Interviewer: A tyrosine on one of the target's strands meets both a strand and a helix of our 65-residue minibinder. The target is a transposase IS200-like domain-containing protein.

Target sequence: MSSERYRKNARSVYNLNLHFVWCPKYRKPVLTGAVEARLQALLHEKAAALTVEIKGLDIMPDHVHLFVACDPTHAPQFLANQFKGYTSRVLRHEFAHLRSQLPSLWSRSYYVGAAGTVTDATIRRYIEQQKTRS

Starting binder: MIVRGRRVYVYKLSDNELKIRVIYNGKEYEAIVHADKGFNSKEDEEEAILLILDAVEHIEDALEQ

The two are predicted to dock like this:
């Protein structure tokens, strides 16, 4: 019991999830339609390039929730900068209204929390509920 | 202060980090918001509070399901 529990706890620490939340400049509700679809694709592309596992993604019109597996090789600040930077560059290139209406796509701040109170199982249930939502 | 009906406490940790405590349904959440160019206005702090509330509400919705 205790030996196996210690091993699981150690592995649990390395498998903790990060919860990122950030928003467009001025919290403008621009993340809809084609922008929303493209943002989703770009976040998955960037995660693959960084070998980071996305555990959940919810794009609202005026903010983004991104859950990723915690990885000791990437600092949370590095991940936030990579996801926000890449998506800003590509989306502003592809959508003229994002360039004309905003001085930058994203606000400069972001939230990151360790999802220590929200386990992988809880996140998986949340994702499953999103897919089967009536 | 009260934001979206929730008790919120804001503490400046540094030029680039705010610690924010939220009381939500009797539960206490504590998190840090980072801003590369700092928190220079009331609007910057308000945005940070909204990001934390977005996070907490999302977690609470998932737990209620």
């Amino acid at each position: 019991m205790s030996s196996e529990r210690y091993r699981k706890n150690a592995r649990s620490v390395y498998n903790l999830n990060l919860h990122f939340v950030w928003c467009p400049k001025y919290r403008k509700p621009v993340l809809t339609g084609a922008v929303e679809a493209r943002l989703q694709a770009l976040l998955h592309e960037k995660a693959a390039a960084l070998t980071v596992e996305i555990k959940g993604l919810d794009i609202m019109p005026d903010h983004v929730h991104l859950f990723v597996a915690c990885d000791p090789t990437h600092a949370p600040q590095f991940l936030a900068n990579q996801f926000k930077g890449y998506t800003s560059r590509v989306l502003r290139h592809e959508f003229a209204h994002l360039r004309s209406q905003l001085p930058s796509l994203w606000s400069r701040s972001y939230y990151v929390g360790a999802a220590g109170t929200v386990t992988d199982a809880t996140i998986r249930r949340y994702i499953e509920q999103q897919k089967t939502r009536s | 202060m009260i934001v979206r009906g929730r008790r919120v406490y804001v503490y400046k940790l540094s030029d680039n980090e705010l610690k924010i405590r939220v009381i939500y349904n009797g539960k206490e959440y504590e998190a840090i918001v980072h801003a590369d160019k700092g928190f220079n206005s009331k609007e910057d702090e308000e945005e940070a509070i909204l990001l934390i509330l977005d996070a907490v509400e999302h977690i609470e919705d998932a737990l209620e399901q």

Designer: That tyrosine is Y111. All structures and binding effects here are computed, not measured.

Interviewer: Say we change the binder's E to T at position 28 and H to Y at position 58. Gain, loss or no real change?

Designer: A predicted gain. Strand position 28 has no steady target contact either way. On the helix, tyrosine keeps histidine's hydrogen bond to target D58 and contacts with H65 and F67, adding packing against D58, M60 and Y126. The larger ring may fit better, though neither change is isolated. Both carry forward into the parent, our running best.

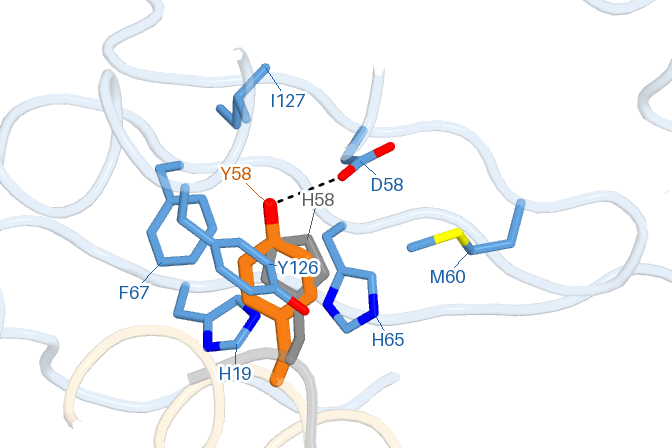
H to Y at position 58, old side chain gray and new orange, with target residues including D58, M60 and F67 in blue. Dashes in these pictures mark polar contacts in a single prediction; some don't hold up in repeat predictions, and the text doesn't count them.

Interviewer: Do A to L at position 31 and A to S at position 35 make a poorer binder?

Designer: No, a far better one in prediction. On the strand, leucine offers target Y111 more nonpolar surface than alanine. Serine keeps the contact with target S109, reaches R108 and hydrogen-bonds to its backbone, while binder K37 gains a backbone hydrogen bond to R108. Either change could contribute, and both join the parent.

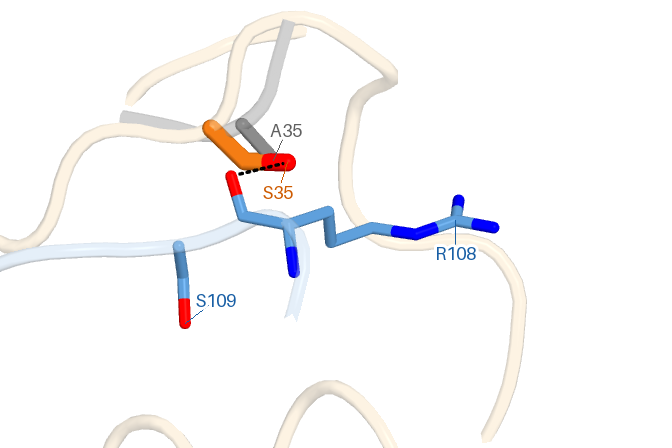
A to S at position 35, beside target R108 and S109.

Interviewer: Is binding preserved with H to Y at position 34 and K to E at position 37?

Designer: Essentially preserved, as modelled. Tyrosine keeps the backbone pairing with target Y110 and adds contact with V112. In the loop, glutamate trades the backbone hydrogen bond to target R108 for a salt bridge. The parent stays.

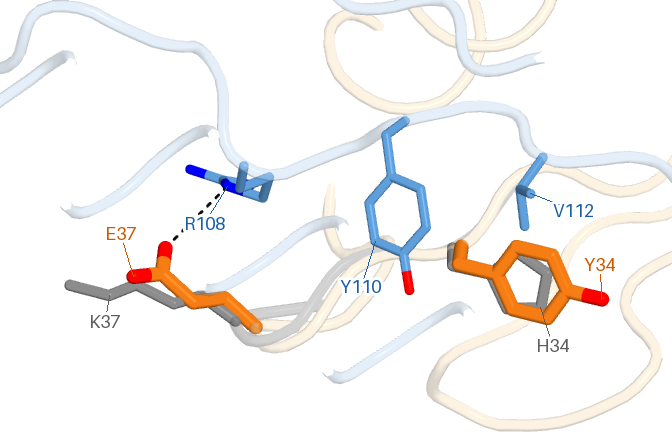
H to Y at position 34 and K to E at position 37, with target R108, Y110 and V112.

Interviewer: Does K to E at position 37 with I to V at position 52 gain or lose affinity?

Designer: Neither; predicted affinity is about unchanged. Glutamate makes the same trade, and the shorter valine on the helix loses steady contact with target Y111. That contact may be dispensable, or the effects may cancel. Neither change is kept.

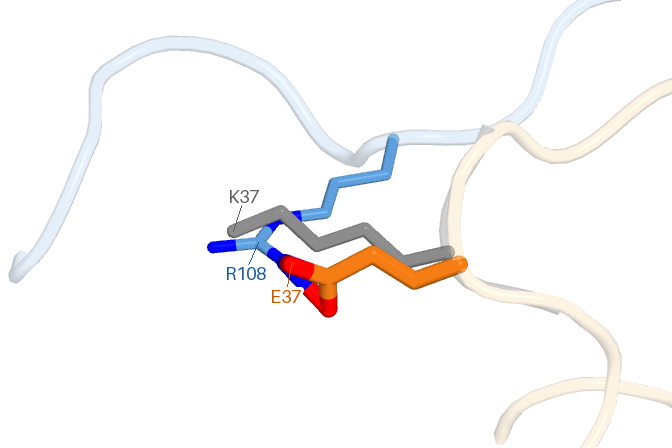
K to E at position 37, beside target R108.

Interviewer: Is binding lower or higher after I to K at position 32 and E to D at position 47?

Designer: Computed binding is essentially the same, so the parent stands. Either residue at strand position 32 only grazes target Y110 to V112. On the helix, glutamate touches target C23 and hydrogen-bonds to S107, whereas aspartate just brushes S107 and S109. A new hydrogen bond from binder D36 to target N81 may compensate.

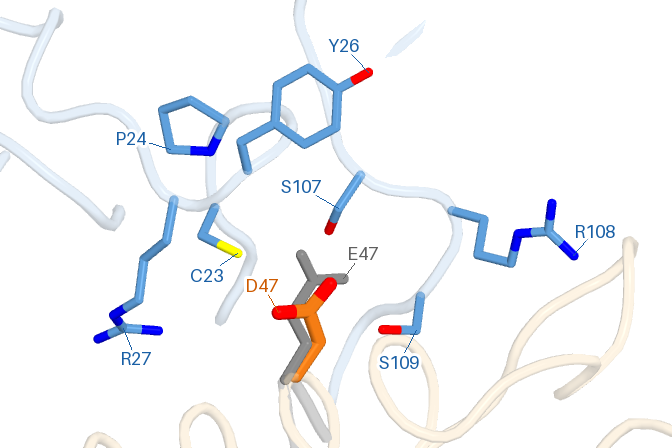
E to D at position 47, near target C23, S107 and S109.

Interviewer: Do R to W at position 4 and A to E at position 62 weaken the interaction?

Designer: Yes, the modelled interaction weakens. Tryptophan rests against target R27, removing a like-charge pairing in that loop. But glutamate loses alanine's packing against target helix residues A121 and T122, and binder Y58 lets go of target D58. Those losses may outweigh the relief, and both changes are dropped.

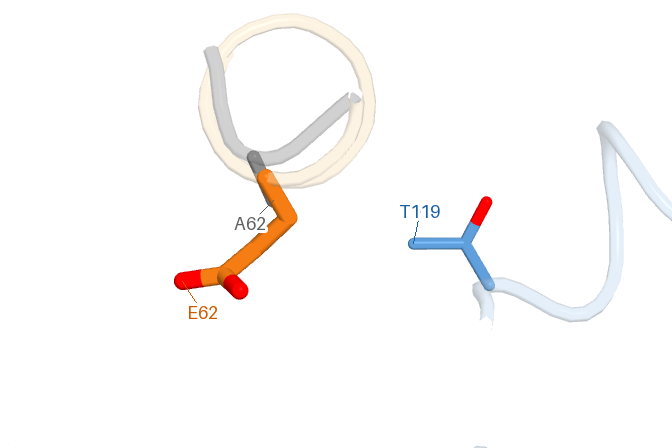
A to E at position 62 near target T119, with the parent overlaid on the new pose.

Interviewer: Suppose the next step is S to Y at position 35 and A to W at position 55. Gain, loss or neither?

Designer: A large predicted loss. Tyrosine still hydrogen-bonds to target R108. Where alanine touches only target Y111, tryptophan also reaches H19, V21 and G113. Yet binder H34 loses its backbone pairing with target Y110, and binder K37 its bond to R108. The added bulk may pry the strands apart.

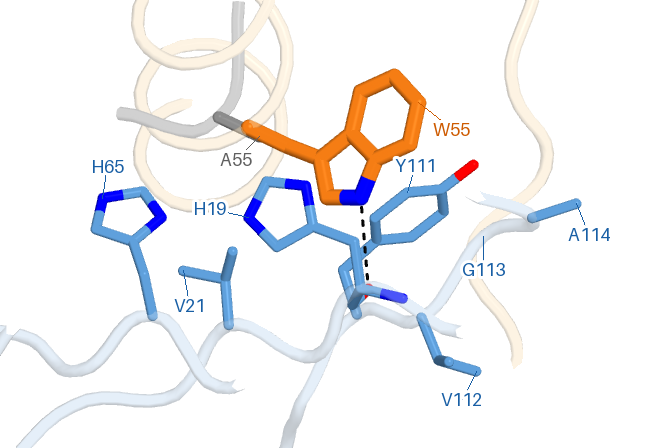
A to W at position 55, among target H19, V21 and Y111.

Interviewer: Is a variant with E to D at position 47 and A to S at position 55 poorer than the parent?

Designer: Yes, far poorer by prediction. Aspartate keeps the hydrogen bond to target S107 but loses C23, and serine touches Y111 as alanine does. The contacts hardly explain so large a drop. Since aspartate is tolerated in the earlier pairing, I suspect the cost of burying serine's hydroxyl.

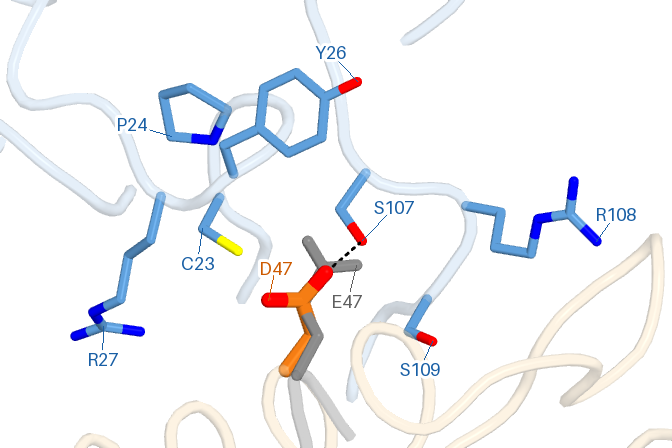
E to D at position 47, with target C23 and S107 nearby.

Interviewer: Is binding preserved after A to Q at position 55 and Y to M at position 58?

Designer: No, predicted binding falls sharply. Glutamine stays against target Y111 and adds a hydrogen bond to H19. Methionine touches target H65 and T122 but gives up D58, M60 and F67. Crowding at 55 and losing the ring at 58 could both matter.

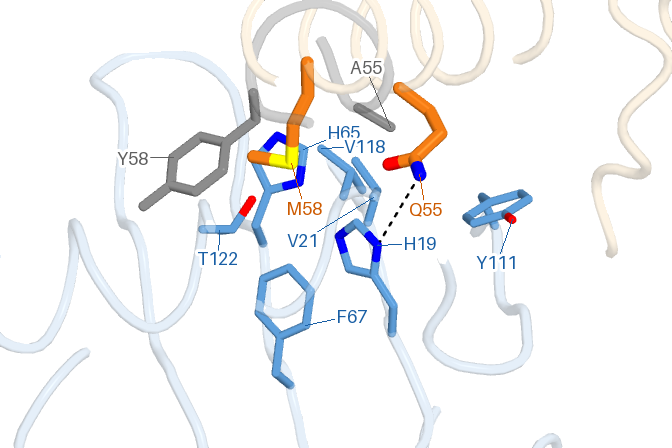
A to Q at position 55 and Y to M at position 58, with target H19, H65, Y111 and T122.

Interviewer: Tell me whether D to Y at position 54 with D to E at position 61 gains or loses affinity.

Designer: It loses predicted affinity. Both positions lie on the helix. Tyrosine retains target H63 and adds V21, but cannot replace the salt bridge to R27. Glutamate swaps a bridge with target R125 for one with R133 and hydrogen-bonds to Y126. Binder K37's backbone bond also goes. The original charge pairs may be better placed.

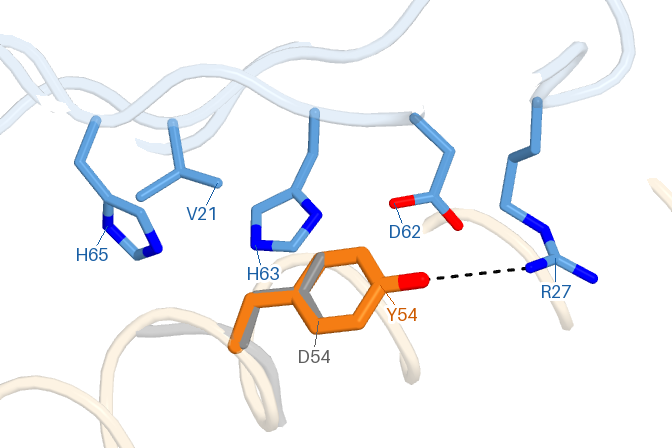
D to Y at position 54, near target V21, R27 and H63.

Interviewer: Is binding lower or higher with F to T at position 39 and A to F at position 55?

Designer: Lower, as computed. Loop position 39 loses a glancing contact with target S109. Phenylalanine at 55 extends beyond target Y111 to H19 and V21, and binder D36 gains a salt bridge to target K84. However, binder S35, K37 and D44 each lose an interaction with target R108, suggesting a shifted fit.

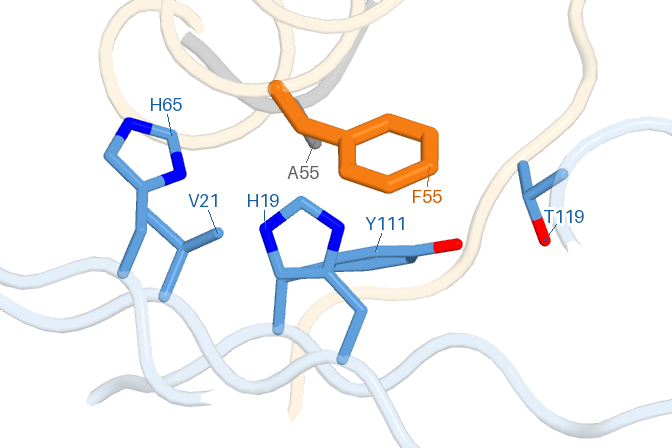
A to F at position 55, among target H19, V21 and Y111.

Interviewer: Do L to R at position 51 and A to R at position 62 weaken the interaction?

Designer: Yes, severely in the prediction. The parent's leucine nestles among target V21, W22, C23, S109 and Y110, and its alanine meets A121 and T122. The variant cannot be placed reliably, so its contacts are unknown. Long, charged side chains probably suit these packed sites poorly.

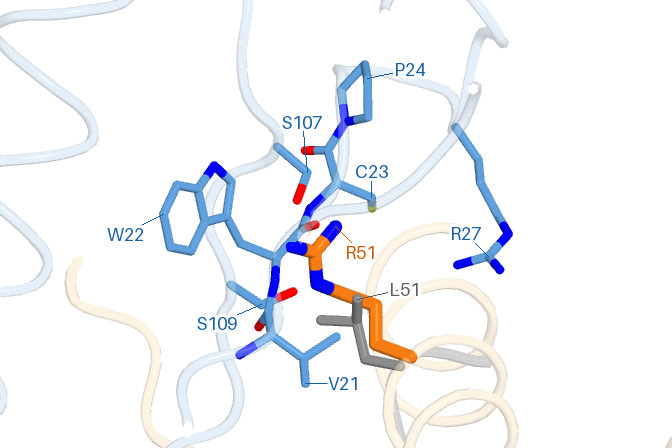
L to R at position 51, overlaid on the parent's pose near target V21, W22 and C23.

Interviewer: Say we introduce K to Y at position 37 and Y to I at position 58. What happens to binding?

Designer: A predicted loss. Tyrosine at 37 touches target R108 without the backbone hydrogen bond, and binder S35 stops packing there. Isoleucine contacts target H65, F67 and Y126 but not D58 or M60. Nonpolar contact alone may not make up for the two missing hydrogen bonds.

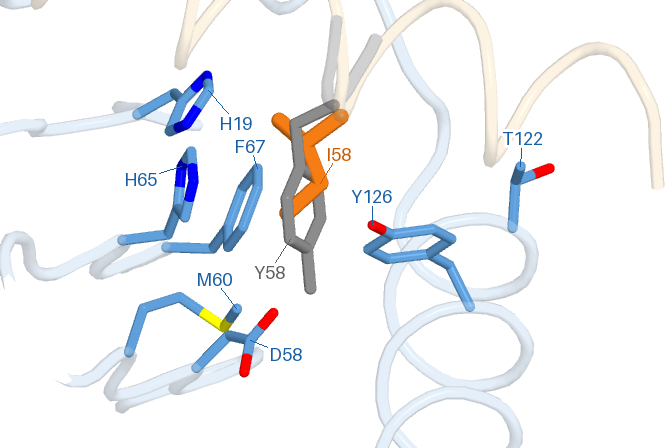
Y to I at position 58, among target D58, H65, F67 and Y126.

Interviewer: Do S to L at position 35 and Y to E at position 58 give a poorer binder?

Designer: Yes, it is expected to be much poorer. Leucine, lacking a hydroxyl, keeps target S109 but loses R108. Glutamate retains only target H65, and its charge may be unwelcome near target D58.

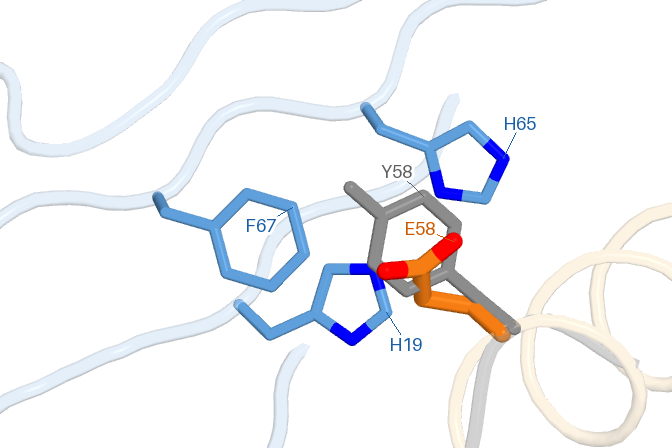
Y to E at position 58 near target H19, H65 and F67, with the parent overlaid on the new pose.

Interviewer: Is binding preserved with R to K at position 4 and L to Y at position 51?

Designer: No, modelled binding is greatly reduced, with no trustworthy pose to inspect. Lysine conserves the charge that the parent holds near target R27. Tyrosine is the more drastic change and may be too large for leucine's place against target V21 and W22, though this step cannot separate them.

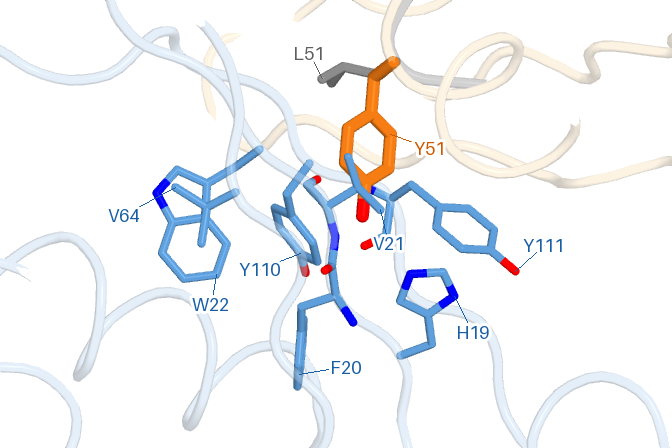
L to Y at position 51, overlaid on the parent's pose near target V21, W22 and Y110.

Interviewer: Does E to F at position 47 with D to T at position 54 gain or lose affinity?

Designer: It loses a great deal of predicted affinity, and its placement is uncertain. In the parent, these acids hydrogen-bond to target S107 and pair with R27, respectively. Removing both plausibly loosens the helix from those loops.

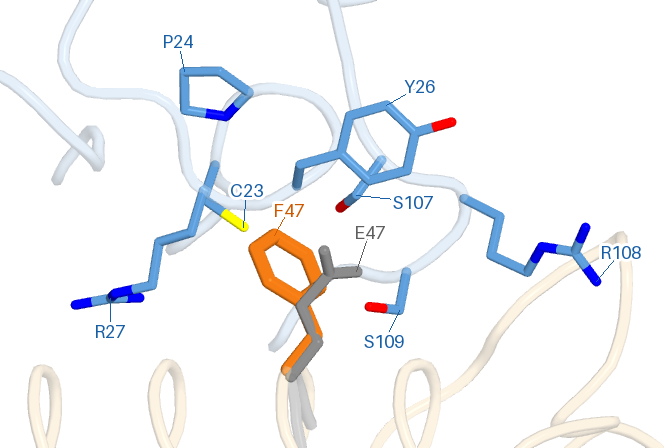
E to F at position 47, overlaid on the parent's pose near target C23, R27 and S107.

Interviewer: Which design comes out best?

Designer: The parent from the second step, carrying T28, L31, S35 and Y58. It is predicted to bind far better than the start, with a confidently modelled interface.

Final binder: MIVRGRRVYVYKLSDNELKIRVIYNGKTYELIVHSDKGFNSKEDEEEAILLILDAVEYIEDALEQ

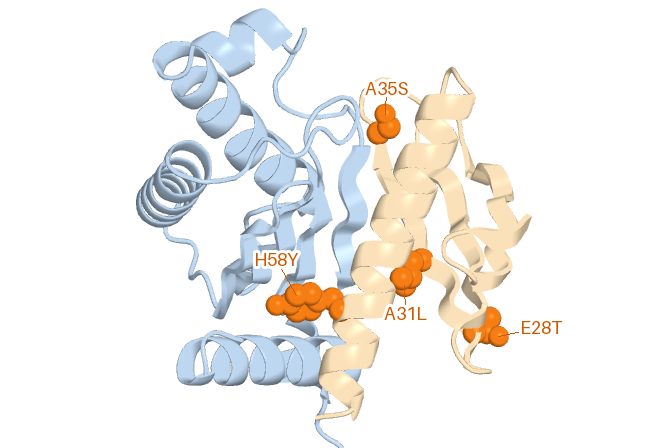
The final complex, target pale blue and binder pale orange, with side chains that differ from the start as orange spheres.

Interviewer: What does this target want from a binder?

Designer: The predictions favor a strand paired through its backbone at position 34 with target Y110, flanked by leucine at 31 against Y111 and a small hydrogen-bonding serine at 35 beside R108. On the helix, they favor leucine at 51 against target V21 and W22, alanines at 55 and 62, and tyrosine at 58, offering a ring to target H65 and F67 and a hydrogen bond to D58. Acids at binder positions 44, 47, 54 and 61 complement target R108, S107, R27 and R125, respectively.

Binder positions 32, 34, 37 and 52 tolerate some variation. Paired changes leave individual blame uncertain, but the predictions argue against enlarging 35 or 55, putting charge at 62, replacing leucine at 51 or tyrosine at 58, and removing the acids at 47 and 54.